Biochemist: Which surface does this minibinder cover on its target, a bacterial HTH cro/C1-type domain-containing protein?

The target: MIRCHLARLMGERKMKISDVLRETGLSRNTVTLMYKESAQKIDIEALDKLCRLFECEVADMLEFTDVQG

The starting binder: NSPAFQKQADEWMNMDFGDLIHGSKALKLAVKKEAKRIKKKAKKVIKKYRKKVKGLKEGSPEFNKIFDKFMSELDDLMAEVEAIQMEAEANQ

Predicted starting complex, target first:
Amino acid sequence: MIRCHLARLMGERKMKISDVLRETGLSRNTVTLMYKESAQKIDIEALDKLCRLFECEVADMLEFTDVQG
Amino acid sequence: NSPAFQKQADEWMNMDFGDLIHGSKALKLAVKKEAKRIKKKAKKVIKKYRKKVKGLKEGSPEFNKIFDKFMSELDDLMAEVEAIQMEAEANQ
Repeated sequence: MIRCHLARLMGERKMKISDVLRETGLSRNTVTLMYKESAQKIDIEALDKLCRLFECEVADMLEFTDVQG
Repeated sequence: NSPAFQKQADEWMNMDFGDLIHGSKALKLAVKKEAKRIKKKAKKVIKKYRKKVKGLKEGSPEFNKIFDKFMSELDDLMAEVEAIQMEAEANQ
């Protein structure tokens, strides 16, 4: 399964959804779906903006794992 | 009057809380029903802050102060939705 670590990265930096919206200009729906790990599609532009914000690589944001939790 | 305010109000009210929830169709429906109360709160928050930003120039210091409070209250309501989801998932 694919894990999206947006919520963890936000938690490490004490960021709220509104902070991410302000810094990236992404729609609330896009950010909220990624935060909840419920997104069915992810725009590459959204991933680019988030990785720039968190100063991380794509692999830090999206992780493929064979373990179901 | 404010594009930034209206964008946030519309996006919040148009969220499908069922899409945020992992689980069966029945679980998603139950969470959506419980979350209706939170959408009523959001409507009140939006109405309250729409009045407060009326006539203010977007980007002005006074607008930004009020807009930050509006966004903070929307974050608080999202935390209530998360609490409902977590409790429902724990009871599955």

Structural biologist: A mostly helical face, running from target K16 and S18 past R28, T32 and L33 to K36 and the loop carrying S38. Every structure here, and every gain, loss or tie, is computed rather than measured.

Biochemist: The first trial makes two binder swaps, H22K and D75F. What happens?

Structural biologist: Loop residue H22 hydrogen-bonds to target S38 and the E37 backbone. D75, on helix 3, rests against target K16 and hydrogen-bonds to the side chain and backbone of S18. Predicted affinity falls sharply, so the start remains the current lead. No reliable pose emerges, and losing either set of bonds could be responsible.

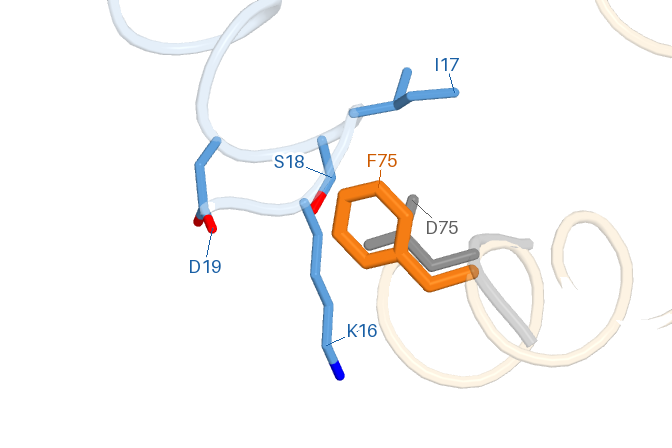
D75F overlaid on the earlier pose, with the old side chain gray, the new one orange, and target K16, I17, S18 and D19 blue. Dashes in these pictures mark polar contacts in a single prediction; the text follows the consensus of the predictions, so the two can differ.

Biochemist: What about D19Q in the binder's loop?

Structural biologist: The aspartate's backbone hydrogen-bonds to target S38. Predicted affinity rises, making this the current lead. Q19 keeps that bond and reaches target L33, while binder L74 meets target R28. A longer, neutral side chain probably suits L33 better.

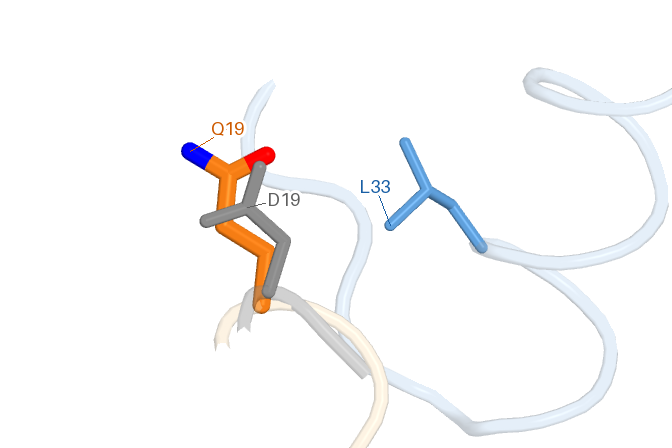
D19Q beside target L33.

Biochemist: And Q19N with D75I?

Structural biologist: Q19 touches target L33 and S38, and D75 holds target S18. The variant is predicted to bind far worse, and its placement is uncertain. Asparagine is shorter and isoleucine's side chain cannot hydrogen-bond, so either may contribute.

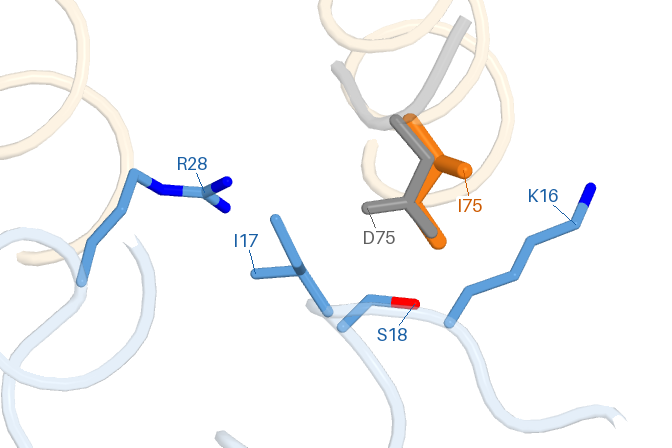
D75I on the earlier pose, near target K16, S18 and R28.

Biochemist: How do Q8M and I21R fare?

Structural biologist: Q8, on helix 1, hydrogen-bonds to target R28, and loop residue I21 grazes target K36. The pair underperforms badly in silico, without a dependable pose. Methionine may forfeit the bond, or the new arginine may repel the lysine.

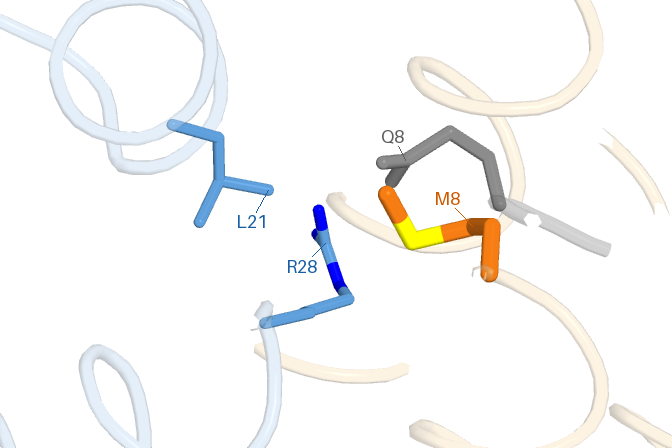
Q8M with target L21 and R28.

Biochemist: What happens with W12E and D75Y?

Structural biologist: W12, on helix 1, lies against target R28, and D75 against target K16 and S18. Predicted affinity decreases steeply. No trustworthy pose results, but lost aromatic packing and crowding near S18 are both plausible.

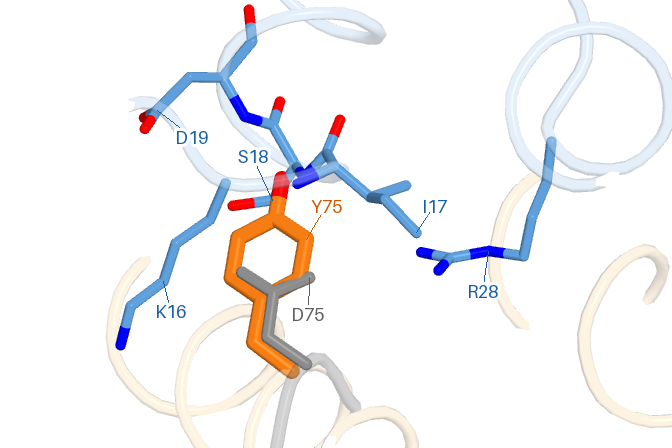
D75Y on the earlier pose, near target K16, S18 and R28.

Biochemist: And E11L plus H22Y?

Structural biologist: E11, on helix 1, touches target S27 and R28 and bonds to the R28 backbone. In the current lead, H22 bonds to the backbone of target K36 and E37. Predicted affinity falls a long way, with no convincing pose. The bulkier tyrosine may fit poorly against that backbone, though neither swap can be blamed alone.

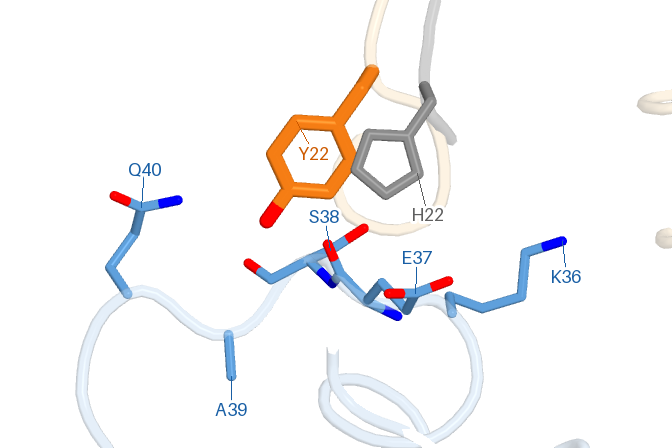
H22Y on the earlier pose, beside target K36, E37 and S38.

Biochemist: What do E62A and Q85V do on helix 3?

Structural biologist: E62 has no stable target contact, while Q85 hydrogen-bonds to target K36. The variant outperforms the current lead in silico and replaces it. V85 only brushes K36, which now forms a salt bridge with binder E82. That may outweigh packing lost at target L33, Y35 and K36, though neither swap can be credited alone.

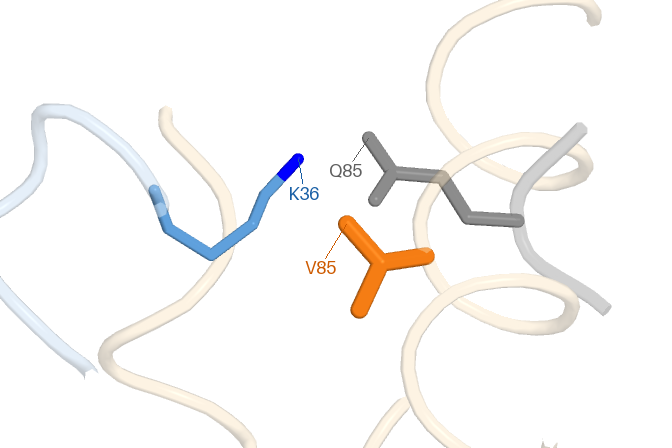
Q85V beside target K36.

Biochemist: What about D75N by itself?

Structural biologist: D75 still sits by target K16 and bonds to S18. The variant is predicted to bind much worse, with no clear placement. Asparagine is nearly the same size, so the charged carboxylate probably matters, accepting hydrogen bonds beside a positive lysine.

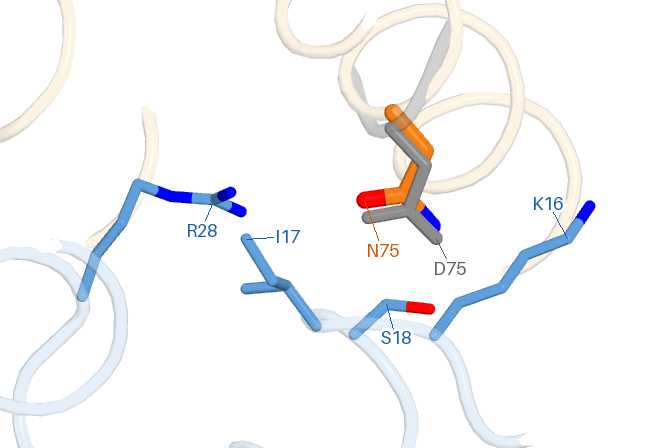
D75N on the earlier pose, near target K16, S18 and R28.

Biochemist: And M71L, one helical turn away?

Structural biologist: M71 nestles against target S18 and L21. Predicted affinity decreases greatly, and the pose becomes unreliable. Leucine is also hydrophobic, so methionine's reach and unbranched shape may be what count.

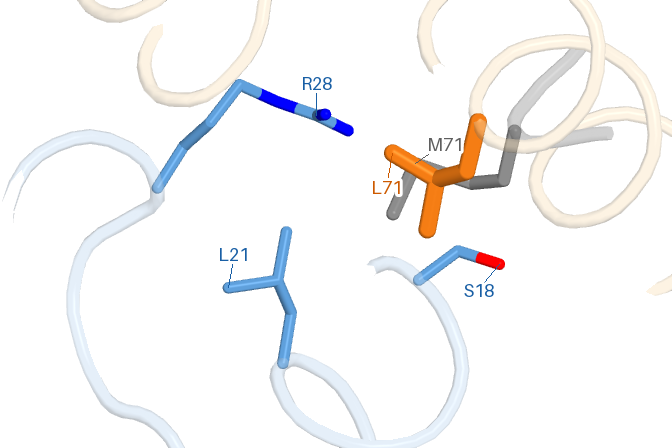
M71L with target S18, L21 and R28.

Biochemist: How does I21V do?

Structural biologist: Binder I21 now just skims target S38. Predicted affinity increases, and V21 joins the current lead. Valine touches just as faintly, so the contacts don't explain the gain.

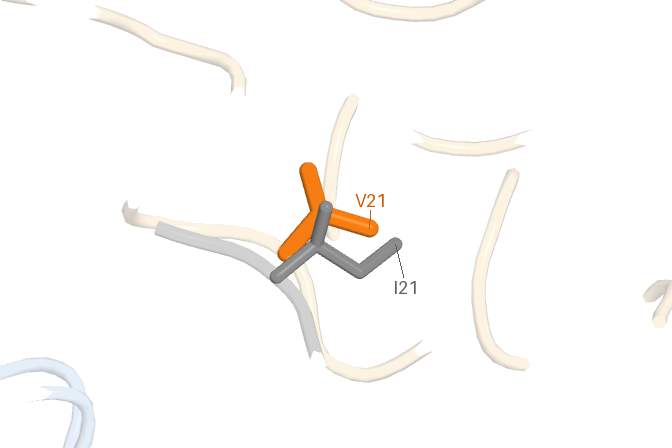
I21V, with no target residue near enough to draw.

Biochemist: What about W12F?

Structural biologist: The tryptophan leans on target R28. This variant is predicted to bind better and is carried forward. F12 keeps that contact. Binder L20 picks up target L33 and a backbone bond to S38, while binder E11 loses its R28 packing. A smaller ring may let the interface settle differently.

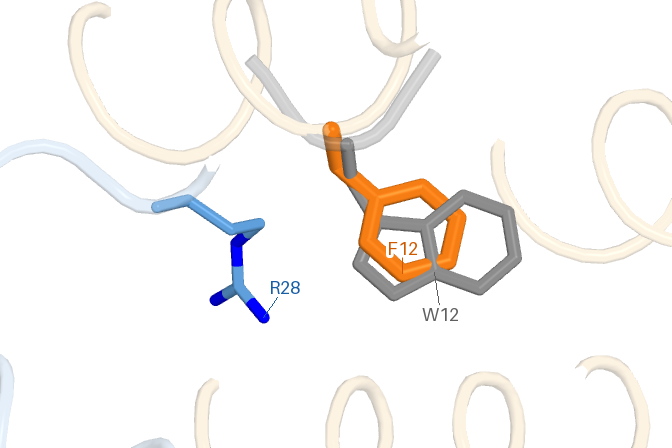
W12F against target R28.

Biochemist: And D75R?

Structural biologist: The aspartate bonds to target S18 beside K16. Arginine underperforms severely in silico, leaving no credible pose. A long, positive side chain probably suits neither neighbor.

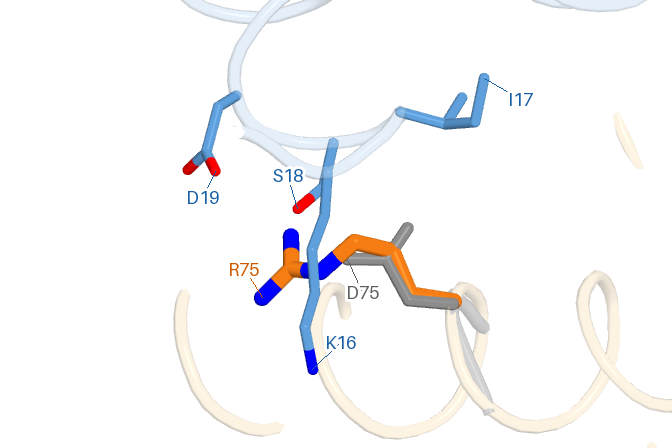
D75R on the earlier pose, near target K16, S18 and D19.

Biochemist: How about M78T with E82L, on helix 3?

Structural biologist: M78 lightly touches target R28 and T32, and E82 pairs with target K36. Predicted affinity rises, so both swaps enter the current lead. T78 makes only glancing contacts, while L82 lies against target Y35 and K36. Binder E89 takes over the salt bridge, and E11 regains its packing. Added hydrophobic contact may help, though the trial doesn't separate the swaps.

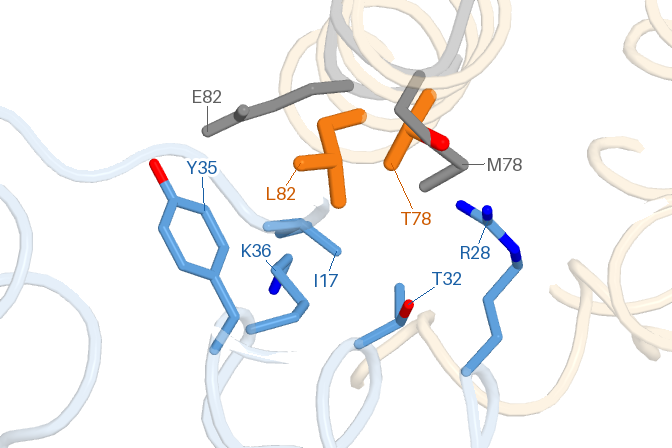
E82L and M78T with target I17, R28, T32, Y35 and K36.

Biochemist: What does K7R do on helix 1?

Structural biologist: K7 scarcely reaches target G25. Predicted affinity is about unchanged, so the lysine stays. R7 hydrogen-bonds to the G25 backbone, perhaps gaining little over bonding to water.

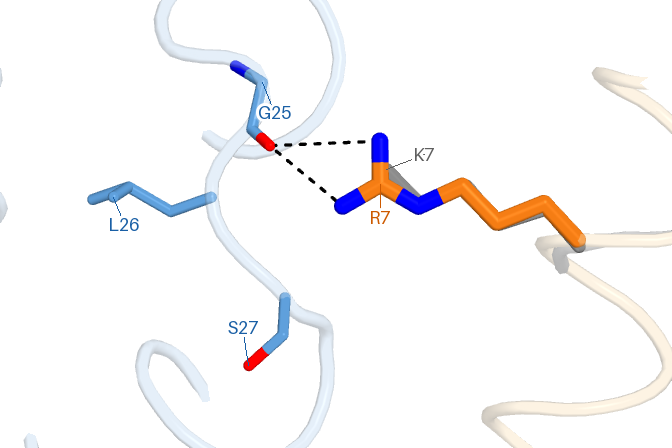
K7R near target G25, L26 and S27.

Biochemist: And L20K in the loop?

Structural biologist: L20 covers target T32, L33 and K36. Predicted affinity falls steeply. K20 keeps target T32 and S38 and bonds to N29, but leaves L33 and K36. This patch probably prefers a hydrophobic partner to another positive charge.

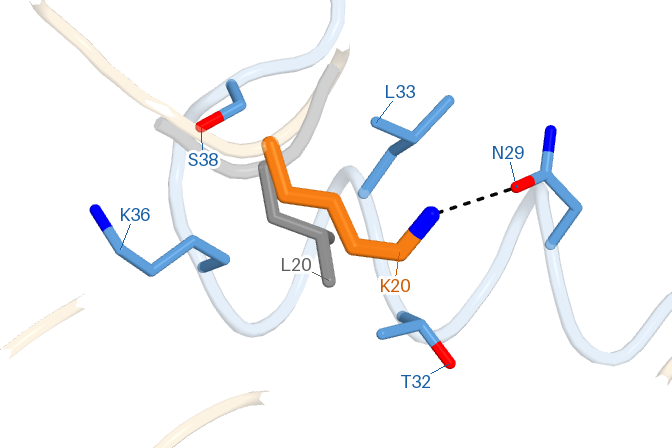
L20K among target N29, T32, L33, K36 and S38.

Biochemist: What about M71I?

Structural biologist: M71 spans target S18 and L21. The variant is predicted to bind far worse. I71 reaches only S18, and target R28 trades contacts with binder Q8, E11 and L74 for D75 and T78. As with leucine, a shorter, branched chain seems to fit poorly.

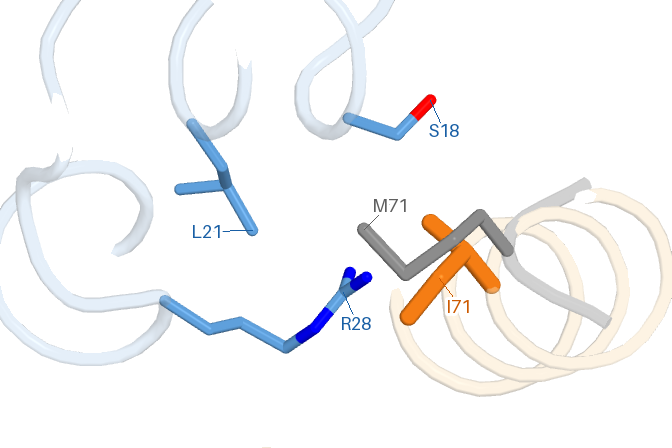
M71I with target S18, L21 and R28.

Biochemist: And M15Y with T78N?

Structural biologist: Loop residue M15 rests on target R28 and T32, both of which T78 grazes. The pair underperforms in silico. Y15 shifts to target N29 and L33, and N78 bonds to T32. Target R28 again loses contacts with binder Q8, E11 and L74, which may outweigh the new ones.

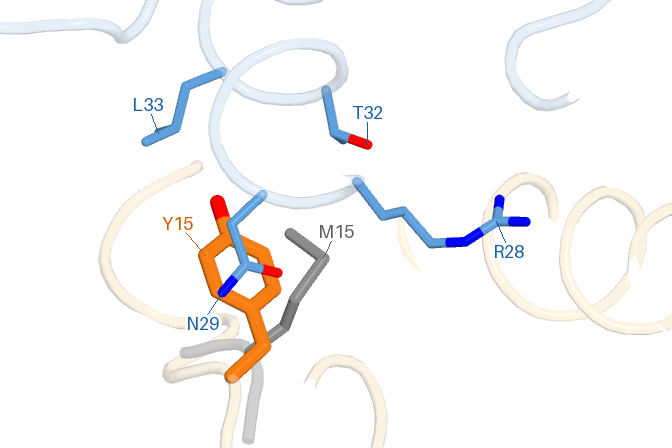
M15Y near target R28, N29, T32 and L33.

Biochemist: How do E11A and K33E fare?

Structural biologist: E11 touches target S27 and bonds to the R28 backbone, while binder K33, on helix 2, has no lasting contact. Predicted affinity holds roughly level, and neither swap is kept. A11 still touches R28 but loses the hydrogen bond, suggesting that bond is dispensable.

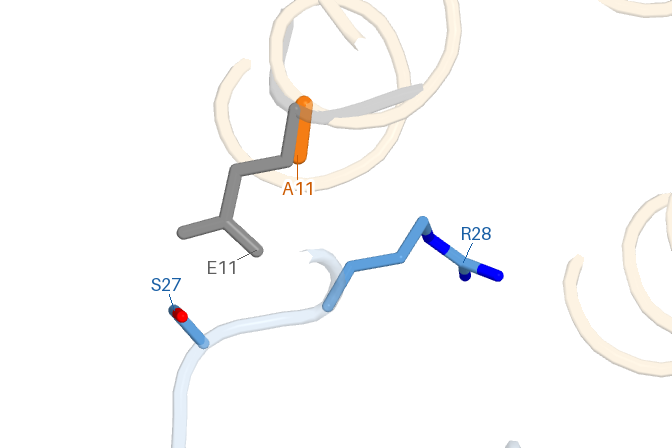
E11A beside target S27 and R28.

Biochemist: Which design ranks highest?

Structural biologist: The one carrying W12F, D19Q, I21V, E62A, M78T, E82L and Q85V. It is predicted to bind far better than the start, with a confidently modelled interface.

Its sequence: NSPAFQKQADEFMNMDFGQLVHGSKALKLAVKKEAKRIKKKAKKVIKKYRKKVKGLKEGSPAFNKIFDKFMSELDDLTAEVLAIVMEAEANQ

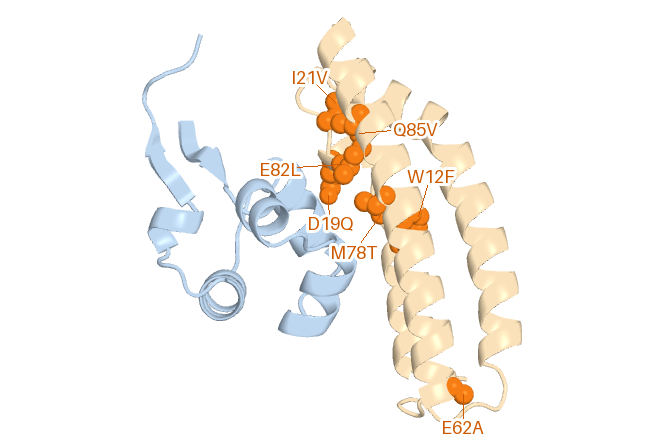
The final complex, target pale blue and binder pale orange, with side chains that differ from the start as orange spheres.

Biochemist: So what does this target want?

Structural biologist: The predictions favor aspartate at binder position 75 for target K16 and S18, methionine at 71 for target S18 and L21, and leucine at 20 for target T32, L33 and K36. Around target R28 they favor phenylalanine at 12, alongside binder Q8, M15 and L74. Binder L82 and E89 offer target K36 packing and an opposite charge, while H22 bonds to the target's loop backbone. The predictions argue against removing the negative charge at 75, branching at 71, or placing lysine at 20, and an extra hydrogen bond alone doesn't guarantee a predicted gain.